# Fitting a nanobody to an AraC family regulator

The surface covered by this nanobody is mostly helical, mixing leucines and aromatic rings with several arginines and a short loop. It belongs to the target, an AraC family transcriptional regulator from Cyanophyceae.

Target sequence: MKNTWQKILQLLIWQMLFISQFHFACTFKITTGKSLHCYLTQRRIKRAKVLLSVTQFAIAEVAYRIGFYNQSHFTAQFRKLTGVTPKQYRECL

Starting nanobody: QVKLEESGGGSVQTGGSLRLTCAASGRTEAIVVMGWFRQAPGKEREFVSGIDVDDGGTGYADSVKGRFTISRDNAKNTVDLQMNSLKPEDTAIYYCAALFVFYYPDGERIYLYWGQGTQVTVSS

Structure prediction before any mutation:
């Protein structure tokens, strides 16, 4: 039985054929049952928790390293998914 | 932003083995998947293998299953492709690839970044 990542890796072949990001996101949802946006955001927040725990990077640097445009966007998404800001998360460790 | 550098290519006889390494540097925490593609002369670039940088999940093209093994060293941001039981059909330029996702206020963008490639030649 193929896991979700095998499906994502299979879809990378379609990137080689210049399939738009819209078609990729639609195919991802059809094959996995989750929106690509939700899936990727959850992955990035999980990665952010690790960096907040094991490094002393400033919150803006964490946001930059994991691929967010800016700290405000990162903080909003982090709070949406975890209930606390990145700063609060680090302080409770 | 991100730099991918391949190494380990070369020439071997049929049945031989090679180990390719791809080192990622720069903004590597935004990488979702790393992997390998290959392009033989006169053919289109094709997927070979990939690995999820978080949970280690792997995928292989059918033509290489059981012969190639992809692995990742999280501490070094490197991905290795161990290629065993090589065949002349495996002759190609092998490219390291990384899938990146960046999050903008208006949505996310997906980018596929490439290394410069390393030649693998398998003689009869």
């Amino acid at each position: 039985m193929k896991n979700t990542w095998q499906k994502i890796l299979q879809l990378l072949i379609w990137q080689m054929l210049f399939i738009s990001q819209f078609h990729f996101a639609c195919t991802f949802k059809i094959t996995t049952g989750k929106s690509l946006h939700c899936y990727l955001t959850q992955r990035r927040i999980k990665r952010a928790k690790v960096l907040l725990s094991v490094t002393q990077f400033a919150i803006a640097e964490v946001a930059y390293r994991i691929g967010f445009y800016n700290q405000s966007h990162f903080t909003a998404q982090f709070r949406k998914l975890t209930g606390v800001t990145p700063k609060q998360y680090r302080e409770c460790l | 932003q991100v730099k991918l550098e391949e190494s380990g290519g070369g020439s071997v006889q049929t049945g031989g083995s090679l180990r390719l390494t791809c080192a990622a540097s720069g903004r590597t925490e935004a990488i979702v998947v790393m992997g390998w593609f290959r392009q033989a002369p006169g053919k289109e670039r094709e997927f070979v293998s990939g690995i999820d940088v978080d949970d280690g999940g792997t995928g292989y093209a059918d033509s290489v299953k059981g012969r190639f093994t992809i692995s990742r060293d999280n501490a070094k941001n490197t991905v290795d492709l161990q290629m065993n039981s090589l065949k002349p059909e495996d002759t190609a330029i092998y490219y390291c690839a990384a899938l990146f996702v960046f999050y903008y206020p208006d949505g996310e963008r997906i980018y596929l970044y490439w290394g410069q490639g390393t030649q693998v030649t398998v003689s009869s």

Every structure and outcome here is a computed prediction, not a measurement. Each variant is compared with the parent sequence, the best design so far, and its changes are kept only where stated. Changes are always in the binder, and numbering runs sequentially along each chain.

## CDR3 and the surroundings of the target's loop

Problem 1. In CDR3, the binder's third recognition loop, L99 rests against target L12. Predict the consequence of L99->M for target engagement.

Solution. Probably no change in predicted engagement. Methionine meets the same L12, so one hydrophobic side chain appears to stand in for another.

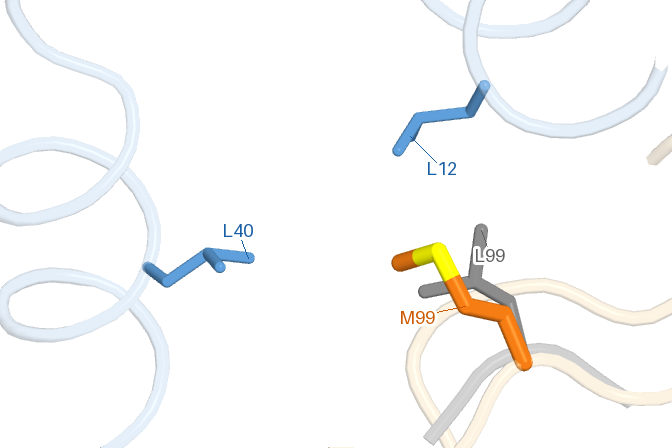
L99->M near target L12 and L40, with the old side chain gray, the new one orange and target residues blue. Dashes in these pictures mark polar contacts in a single prediction; only those that persist from model to model count as bonds in the text.

Problem 2. Binder F102 touches target G67, and binder Y104 touches target Y69. Between them, Y103 lies against target L40, T41, R44, G67 and F68, hydrogen-bonding to the L40 backbone and pairing its own backbone with G67 and Y69. Do F102->I, Y103->L and Y104->V help or harm predicted binding?

Solution. They help greatly, and this variant becomes the parent sequence. The binder shifts. Its L103 keeps the backbone pairing and sits among target H37, L40, T41, R44 and F68. Binder I102 also reaches target Y69, and the V104 backbone bonds to target H37 and H73. Smaller side chains may let CDR3 settle more closely, though no single change can take the credit.

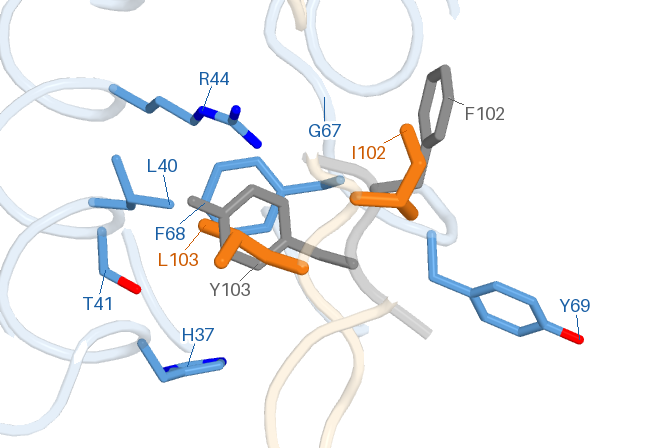
Y103->L and F102->I among target H37, L40, T41, R44, G67, F68 and Y69.

Problem 3. Binder V104 leans on target Y69 while its backbone bonds to target H37 and H73. True or false: V104->L is predicted to bind less tightly than the parent sequence.

Solution. False; predicted binding is roughly equal. Leucine keeps these contacts, plausibly because backbone bonds need no particular side chain.

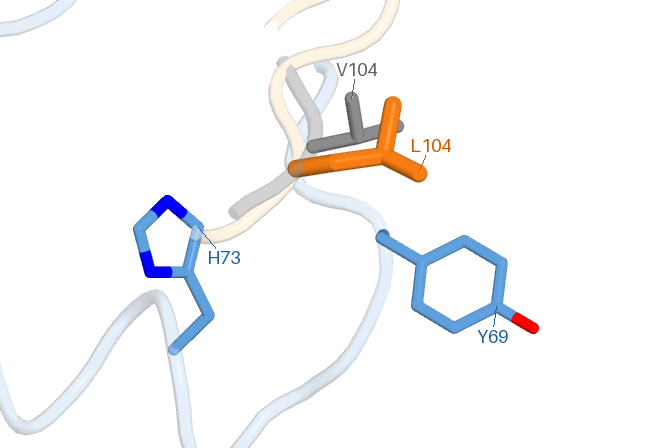
V104->L beside target Y69 and H73.

Problem 4. Binder L103 fills the pocket between target H37 and F68, V104 meets target Y69, and E108 touches target L36. What do L103->Y, V104->Y and E108->Y do to engagement?

Solution. Predicted engagement weakens. Y103 forms hydrogen bonds with target H37 and T41, and Y108 spreads over target Q21, L36, H37 and L40. However, the binder loses its backbone bonds from position 104 to target H37 and H73, and from V101 to target R44. The rings may add contacts at the cost of unseating the loop.

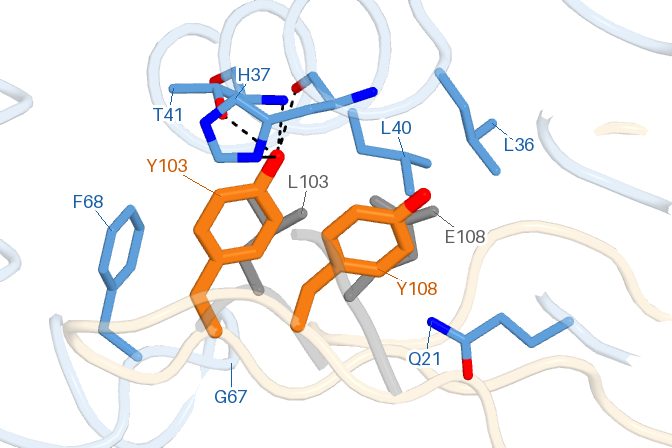
L103->Y and E108->Y with target Q21, L36, H37, L40 and T41.

Problem 5. Binder R109 only grazes target Y69. Does R109->T help or harm predicted binding?

Solution. Neither, really. Threonine makes no lasting contact, and the arginine probably contributes little to begin with.

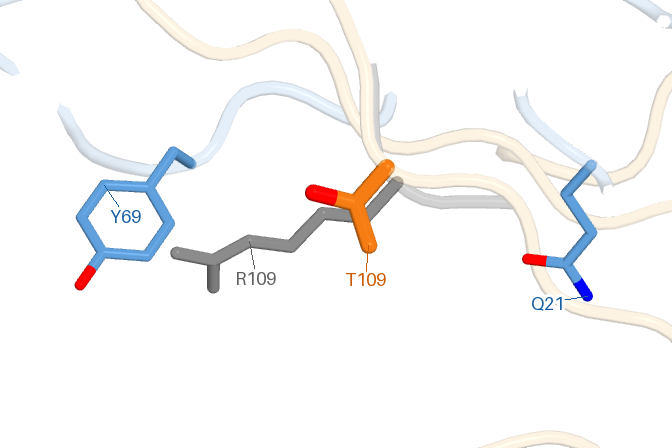
R109->T near target Q21 and Y69.

Problem 6. In CDR1, R27 lies on target Y64 and bonds to the backbones of Y64 and F68. Binder P105 rests on target H73, and binder L112 brushes target M16. True or false: R27->F, P105->A and L112->I together loosen predicted binding.

Solution. True, the variant is predicted to bind less tightly. F27 still meets target Y64, but its ring cannot donate hydrogen bonds, and A105 scarcely reaches target H73. These losses seem to outweigh gains such as I112 settling on target M16.

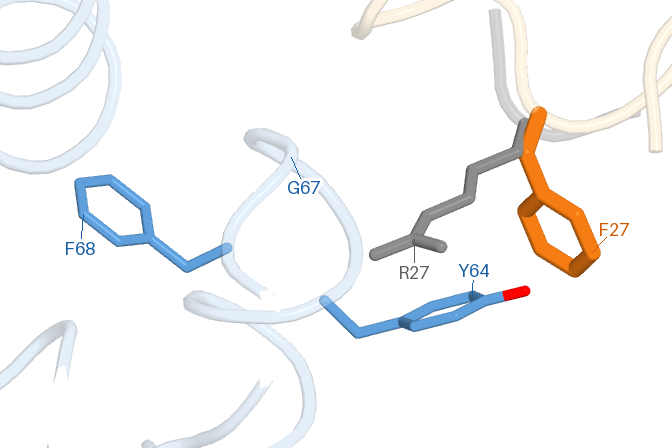
R27->F beside target Y64, G67 and F68.

## CDR2, CDR3 and the target's helices

Problem 7. In CDR2, D52 touches target W5 and forms a salt bridge with target R43. Predict the consequence of D52->Y.

Solution. Engagement is predicted to strengthen, and Y52 joins the parent sequence. It gives up the salt bridge, but covers target W5 and L9 and hydrogen-bonds to target Y39. A ring with a polar tip likely suits this largely hydrophobic patch better than a short acid does.

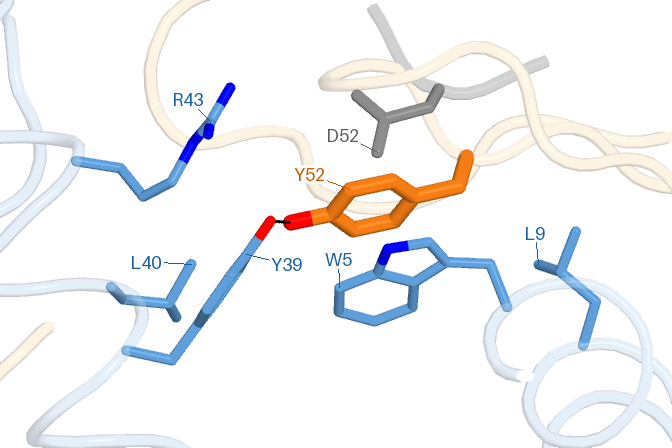
D52->Y among target W5, L9, Y39, L40 and R43.

Problem 8. Binder G50 and I51 skim target L9, Y52 covers target W5, L9 and Y39, and L103 occupies its pocket. Do G50->V, I51->S, Y52->Q and L103->V help or harm predicted binding?

Solution. They harm it severely. The binder can no longer be placed reliably, so its contacts cannot be read. Losing the ring at 52 while shortening 103 may undermine both patches.

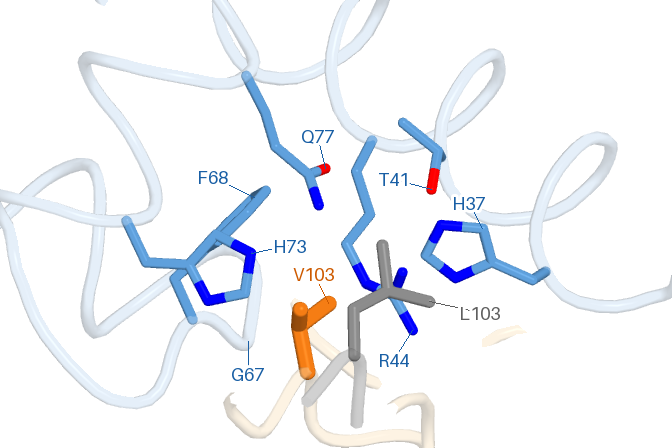
L103->V with target H37, T41, R44, F68 and H73.

Problem 9. Binder L99 now rests on target F24, I110 touches and backbone-bonds to target Q21, and L112 brushes target M16. True or false: L99->F, I110->Y and L112->P weaken predicted binding.

Solution. True, and by a wide margin. F99 meets target L17 instead of F24. Y110 keeps target Q21 and reaches L36, which binder E108 lets go, while P112 only skims target F18. Larger rings or proline's constrained backbone may distort CDR3.

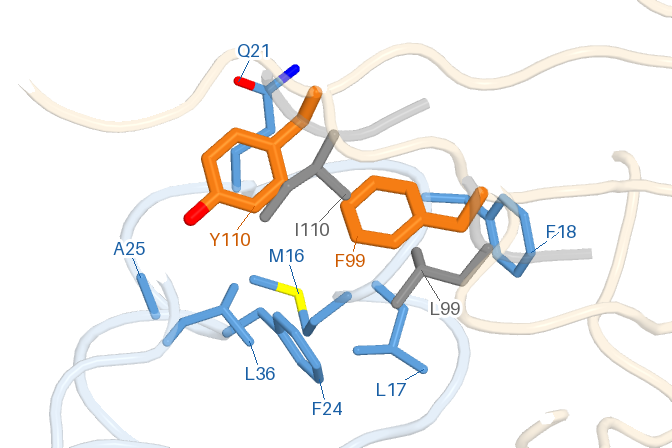
I110->Y and L99->F near target L17, Q21, F24 and L36.

Problem 10. Binder E29 forms a salt bridge with target R47, and D55 touches and hydrogen-bonds to target W5. Binder G59 and G107 graze target L9 and H37, respectively. How does engagement respond to E29->Q, D55->I, G59->Y and G107->L?

Solution. It is predicted to weaken. Q29 holds target R47 only through a backbone hydrogen bond, I55 loses the bond to target W5, and L107 remains peripheral. Y59 gains contact with target L9 and I13, apparently too little to repay the polar losses.

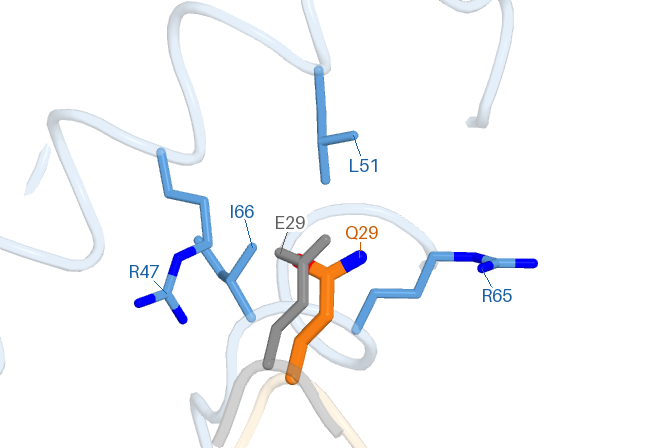
E29->Q near target R47, L51, R65 and I66.

Problem 11. Binder L103 nestles among target H37, L40, T41, R44 and F68. Say plainly whether L103->F helps or harms predicted binding.

Solution. It harms it greatly. Phenylalanine touches the same residues, but binder V104 loses its backbone bonds to target H37 and H73, and binder D54 its bond to target Y39. This lone change suggests that the pocket takes a ring only by displacing the neighboring backbone.

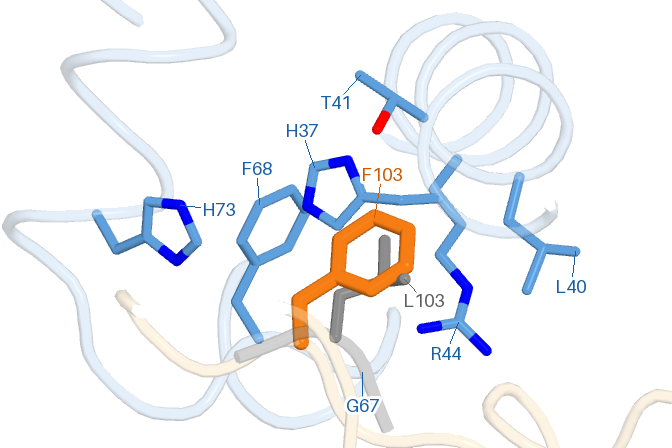
L103->F among target H37, L40, T41, R44, F68 and H73.

Problem 12. In CDR1, V32 contacts target L40. True or false: V32->L is predicted to bind less tightly.

Solution. False; modelled binding is about equal. Leucine meets target F24 instead, in what looks like an even trade of hydrophobic partners.

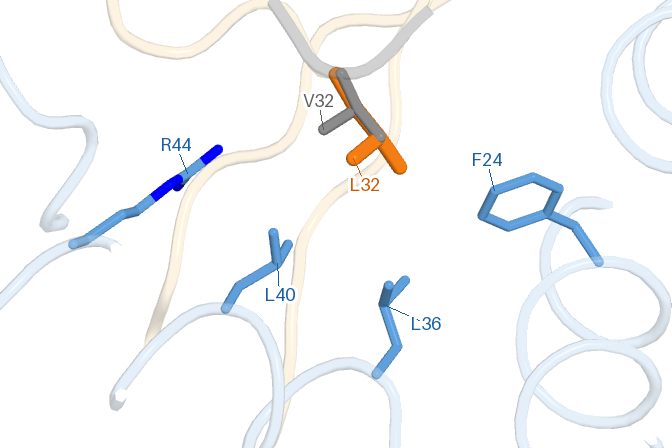
V32->L near target F24, L36, L40 and R44.

## The pocket, the aromatic patch and their edges

Problem 13. Binder Y52 covers target W5, L9 and Y39, G57 grazes target L9, L103 fills its pocket, and I110 meets target Q21. Predict the effect of Y52->D, G57->I, L103->Y and I110->S.

Solution. Expected engagement is far weaker, and no dependable arrangement of the complex emerges. Undoing the helpful tyrosine at 52 and returning a ring to 103 are the likeliest causes.

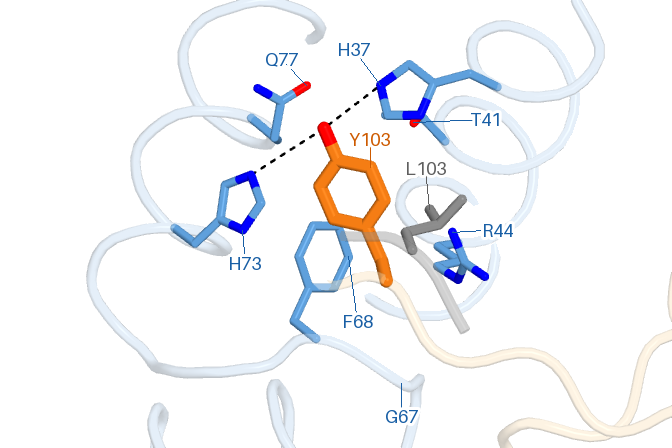
L103->Y with target H37, T41, R44, F68 and H73.

Problem 14. The binder's A30 backbone bonds to target R44. Binder Y52 and D54 both hydrogen-bond to target Y39, and D54 pairs with the charge of target R43. Do A30->E, Y52->F and D54->S help or harm predicted binding?

Solution. They harm it badly. F52 still covers target W5 and L9, S54 touches target R43, and E30 meets target G67, but all those polar links disappear. Their combined loss probably matters, though the individual shares are unknown.

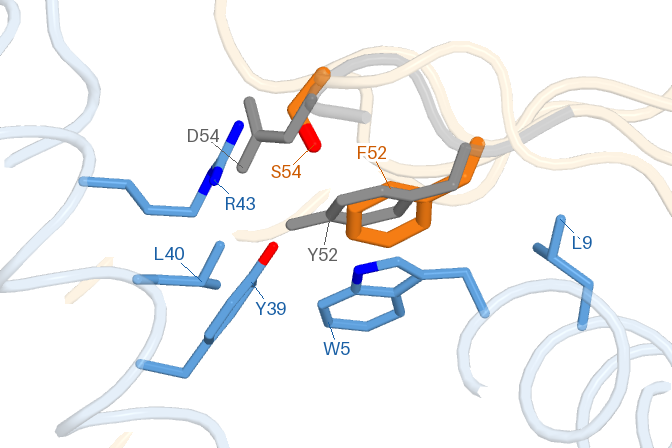
Y52->F and D54->S beside target W5, L9, Y39 and R43.

Problem 15. Binder D54 engages target Y39 and R43, L103 sits in its pocket, and E108 touches target L36. Binder L112 brushes target M16. True or false: D54->W, L103->N, E108->S and L112->W reduce predicted affinity.

Solution. True, sharply so. The binder's position becomes too uncertain to assign contacts. Polar asparagine may be a poor replacement for a buried leucine, and the tryptophans could add crowding.

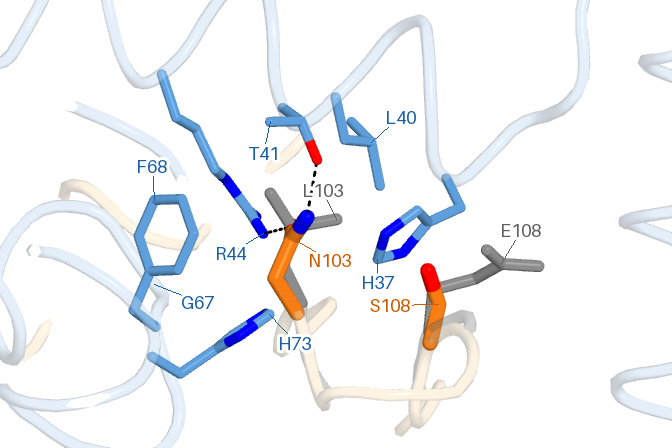
L103->N and E108->S near target H37, L40, T41, R44 and F68.

Problem 16. Binder R27 bonds to the target backbone at Y64 and F68, and E29 pairs with target R47. Binder Y52 covers target W5, L9 and Y39, while G57 skims target L9. What follows from R27->A, E29->D, Y52->H and G57->A?

Solution. Predicted engagement is weaker. A27 loses the hydrogen bonds, D29 loses the salt bridge, and H52 retains only target W5. The shorter side chains seem to lack reach, despite A57 gaining contact with target K2 and W5.

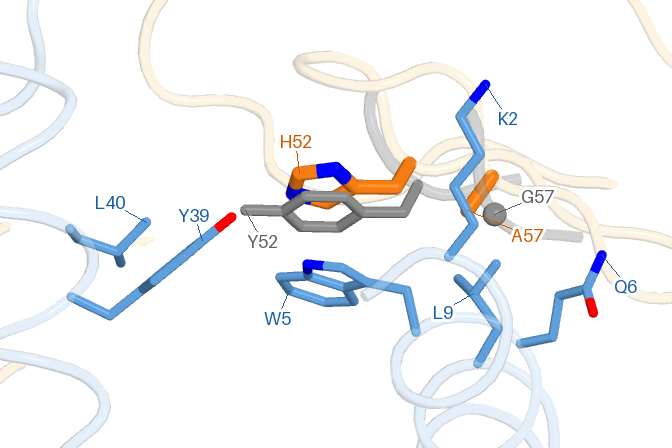
Y52->H and G57->A near target K2, W5, L9 and Y39.

Problem 17. Binder L112 makes only glancing contact with target M16. Does L112->V help or harm predicted binding?

Solution. Neither, really. Valine has no consistent partner on the target, suggesting that this edge contact is dispensable.

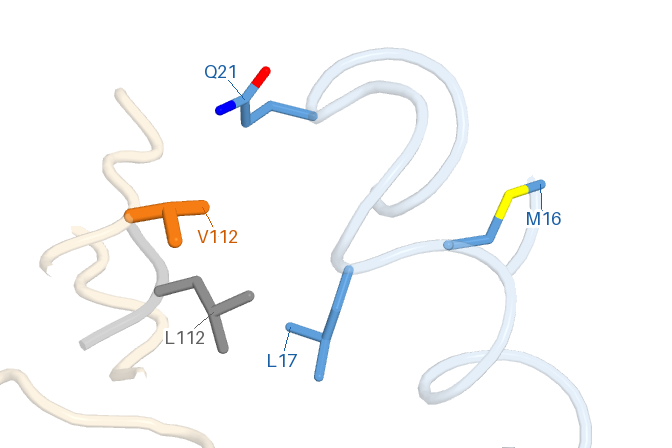
L112->V near target M16, L17 and Q21.

Problem 18. Binder V32 touches target L40, V53 has no regular partner, and T58 skims target Q6 and L9. Binder D54 bonds to target Y39 and forms a salt bridge with target R43. True or false: V32->L, V53->S, D54->Y and T58->F loosen predicted binding.

Solution. False; the variant is predicted to bind more tightly and becomes the parent sequence. Y54 lies across target Y39, L40 and R43, while binder D55 takes over the hydrogen bond and salt bridge. L32 meets target F24, and S53 and F58 add no firm contact. Since V32->L alone is neutral, the new ring with its neighboring acid is a plausible explanation, though no variant isolates it.

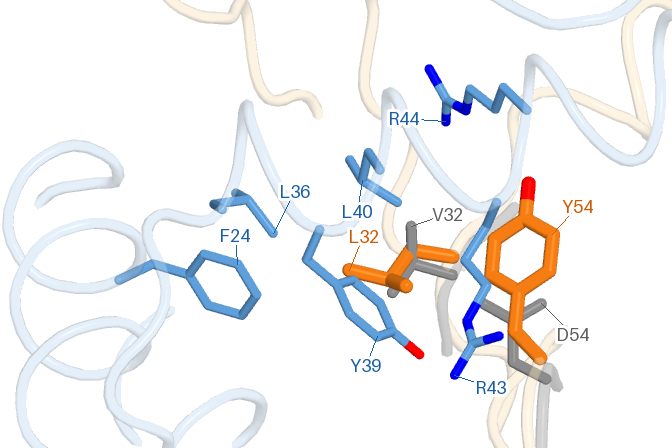
D54->Y and V32->L among target F24, Y39, L40 and R43.

## What the target wants from a binder

The best design carries V32->L, D52->Y, V53->S, D54->Y, T58->F, F102->I, Y103->L and Y104->V. Its interface is confidently modelled, and its predicted binding is far better than the starting nanobody's.

Final nanobody: QVKLEESGGGSVQTGGSLRLTCAASGRTEAILVMGWFRQAPGKEREFVSGIYSYDGGFGYADSVKGRFTISRDNAKNTVDLQMNSLKPEDTAIYYCAALFVILVPDGERIYLYWGQGTQVTVSS

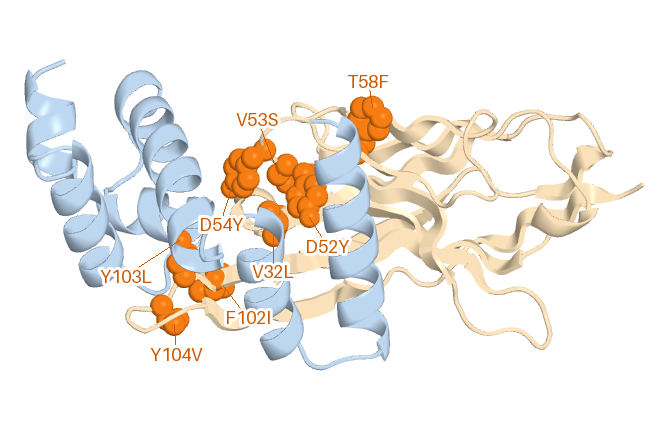
The whole final complex, with the target pale blue, the binder pale orange and side chains that differ from the start as orange spheres.

The predictions favor a compact, aliphatic stretch in CDR3. Leucine at binder 103 fills the pocket formed by target H37, L40, T41, R44 and F68, flanked by isoleucine at 102 and valine or leucine at 104. The backbone of this stretch bonds to target G67, Y69, H37 and H73.

In CDR2, they favor tyrosine at 52 over target W5 and L9, and an aspartate at 54 or 55 that reaches target Y39 and R43. Tyrosine fits at 54 when D55 fills that role. In CDR1, the long, charged R27 and E29 appear worth keeping, although the evidence comes from combined changes.

Modest changes at binder 32, 99, 109 and 112 make little predicted difference. The clearest thing to avoid is an aromatic ring at 103. The predictions also disfavor combinations that shrink that leucine or make it polar, or that remove polar links to the target without a neighbor to take them over.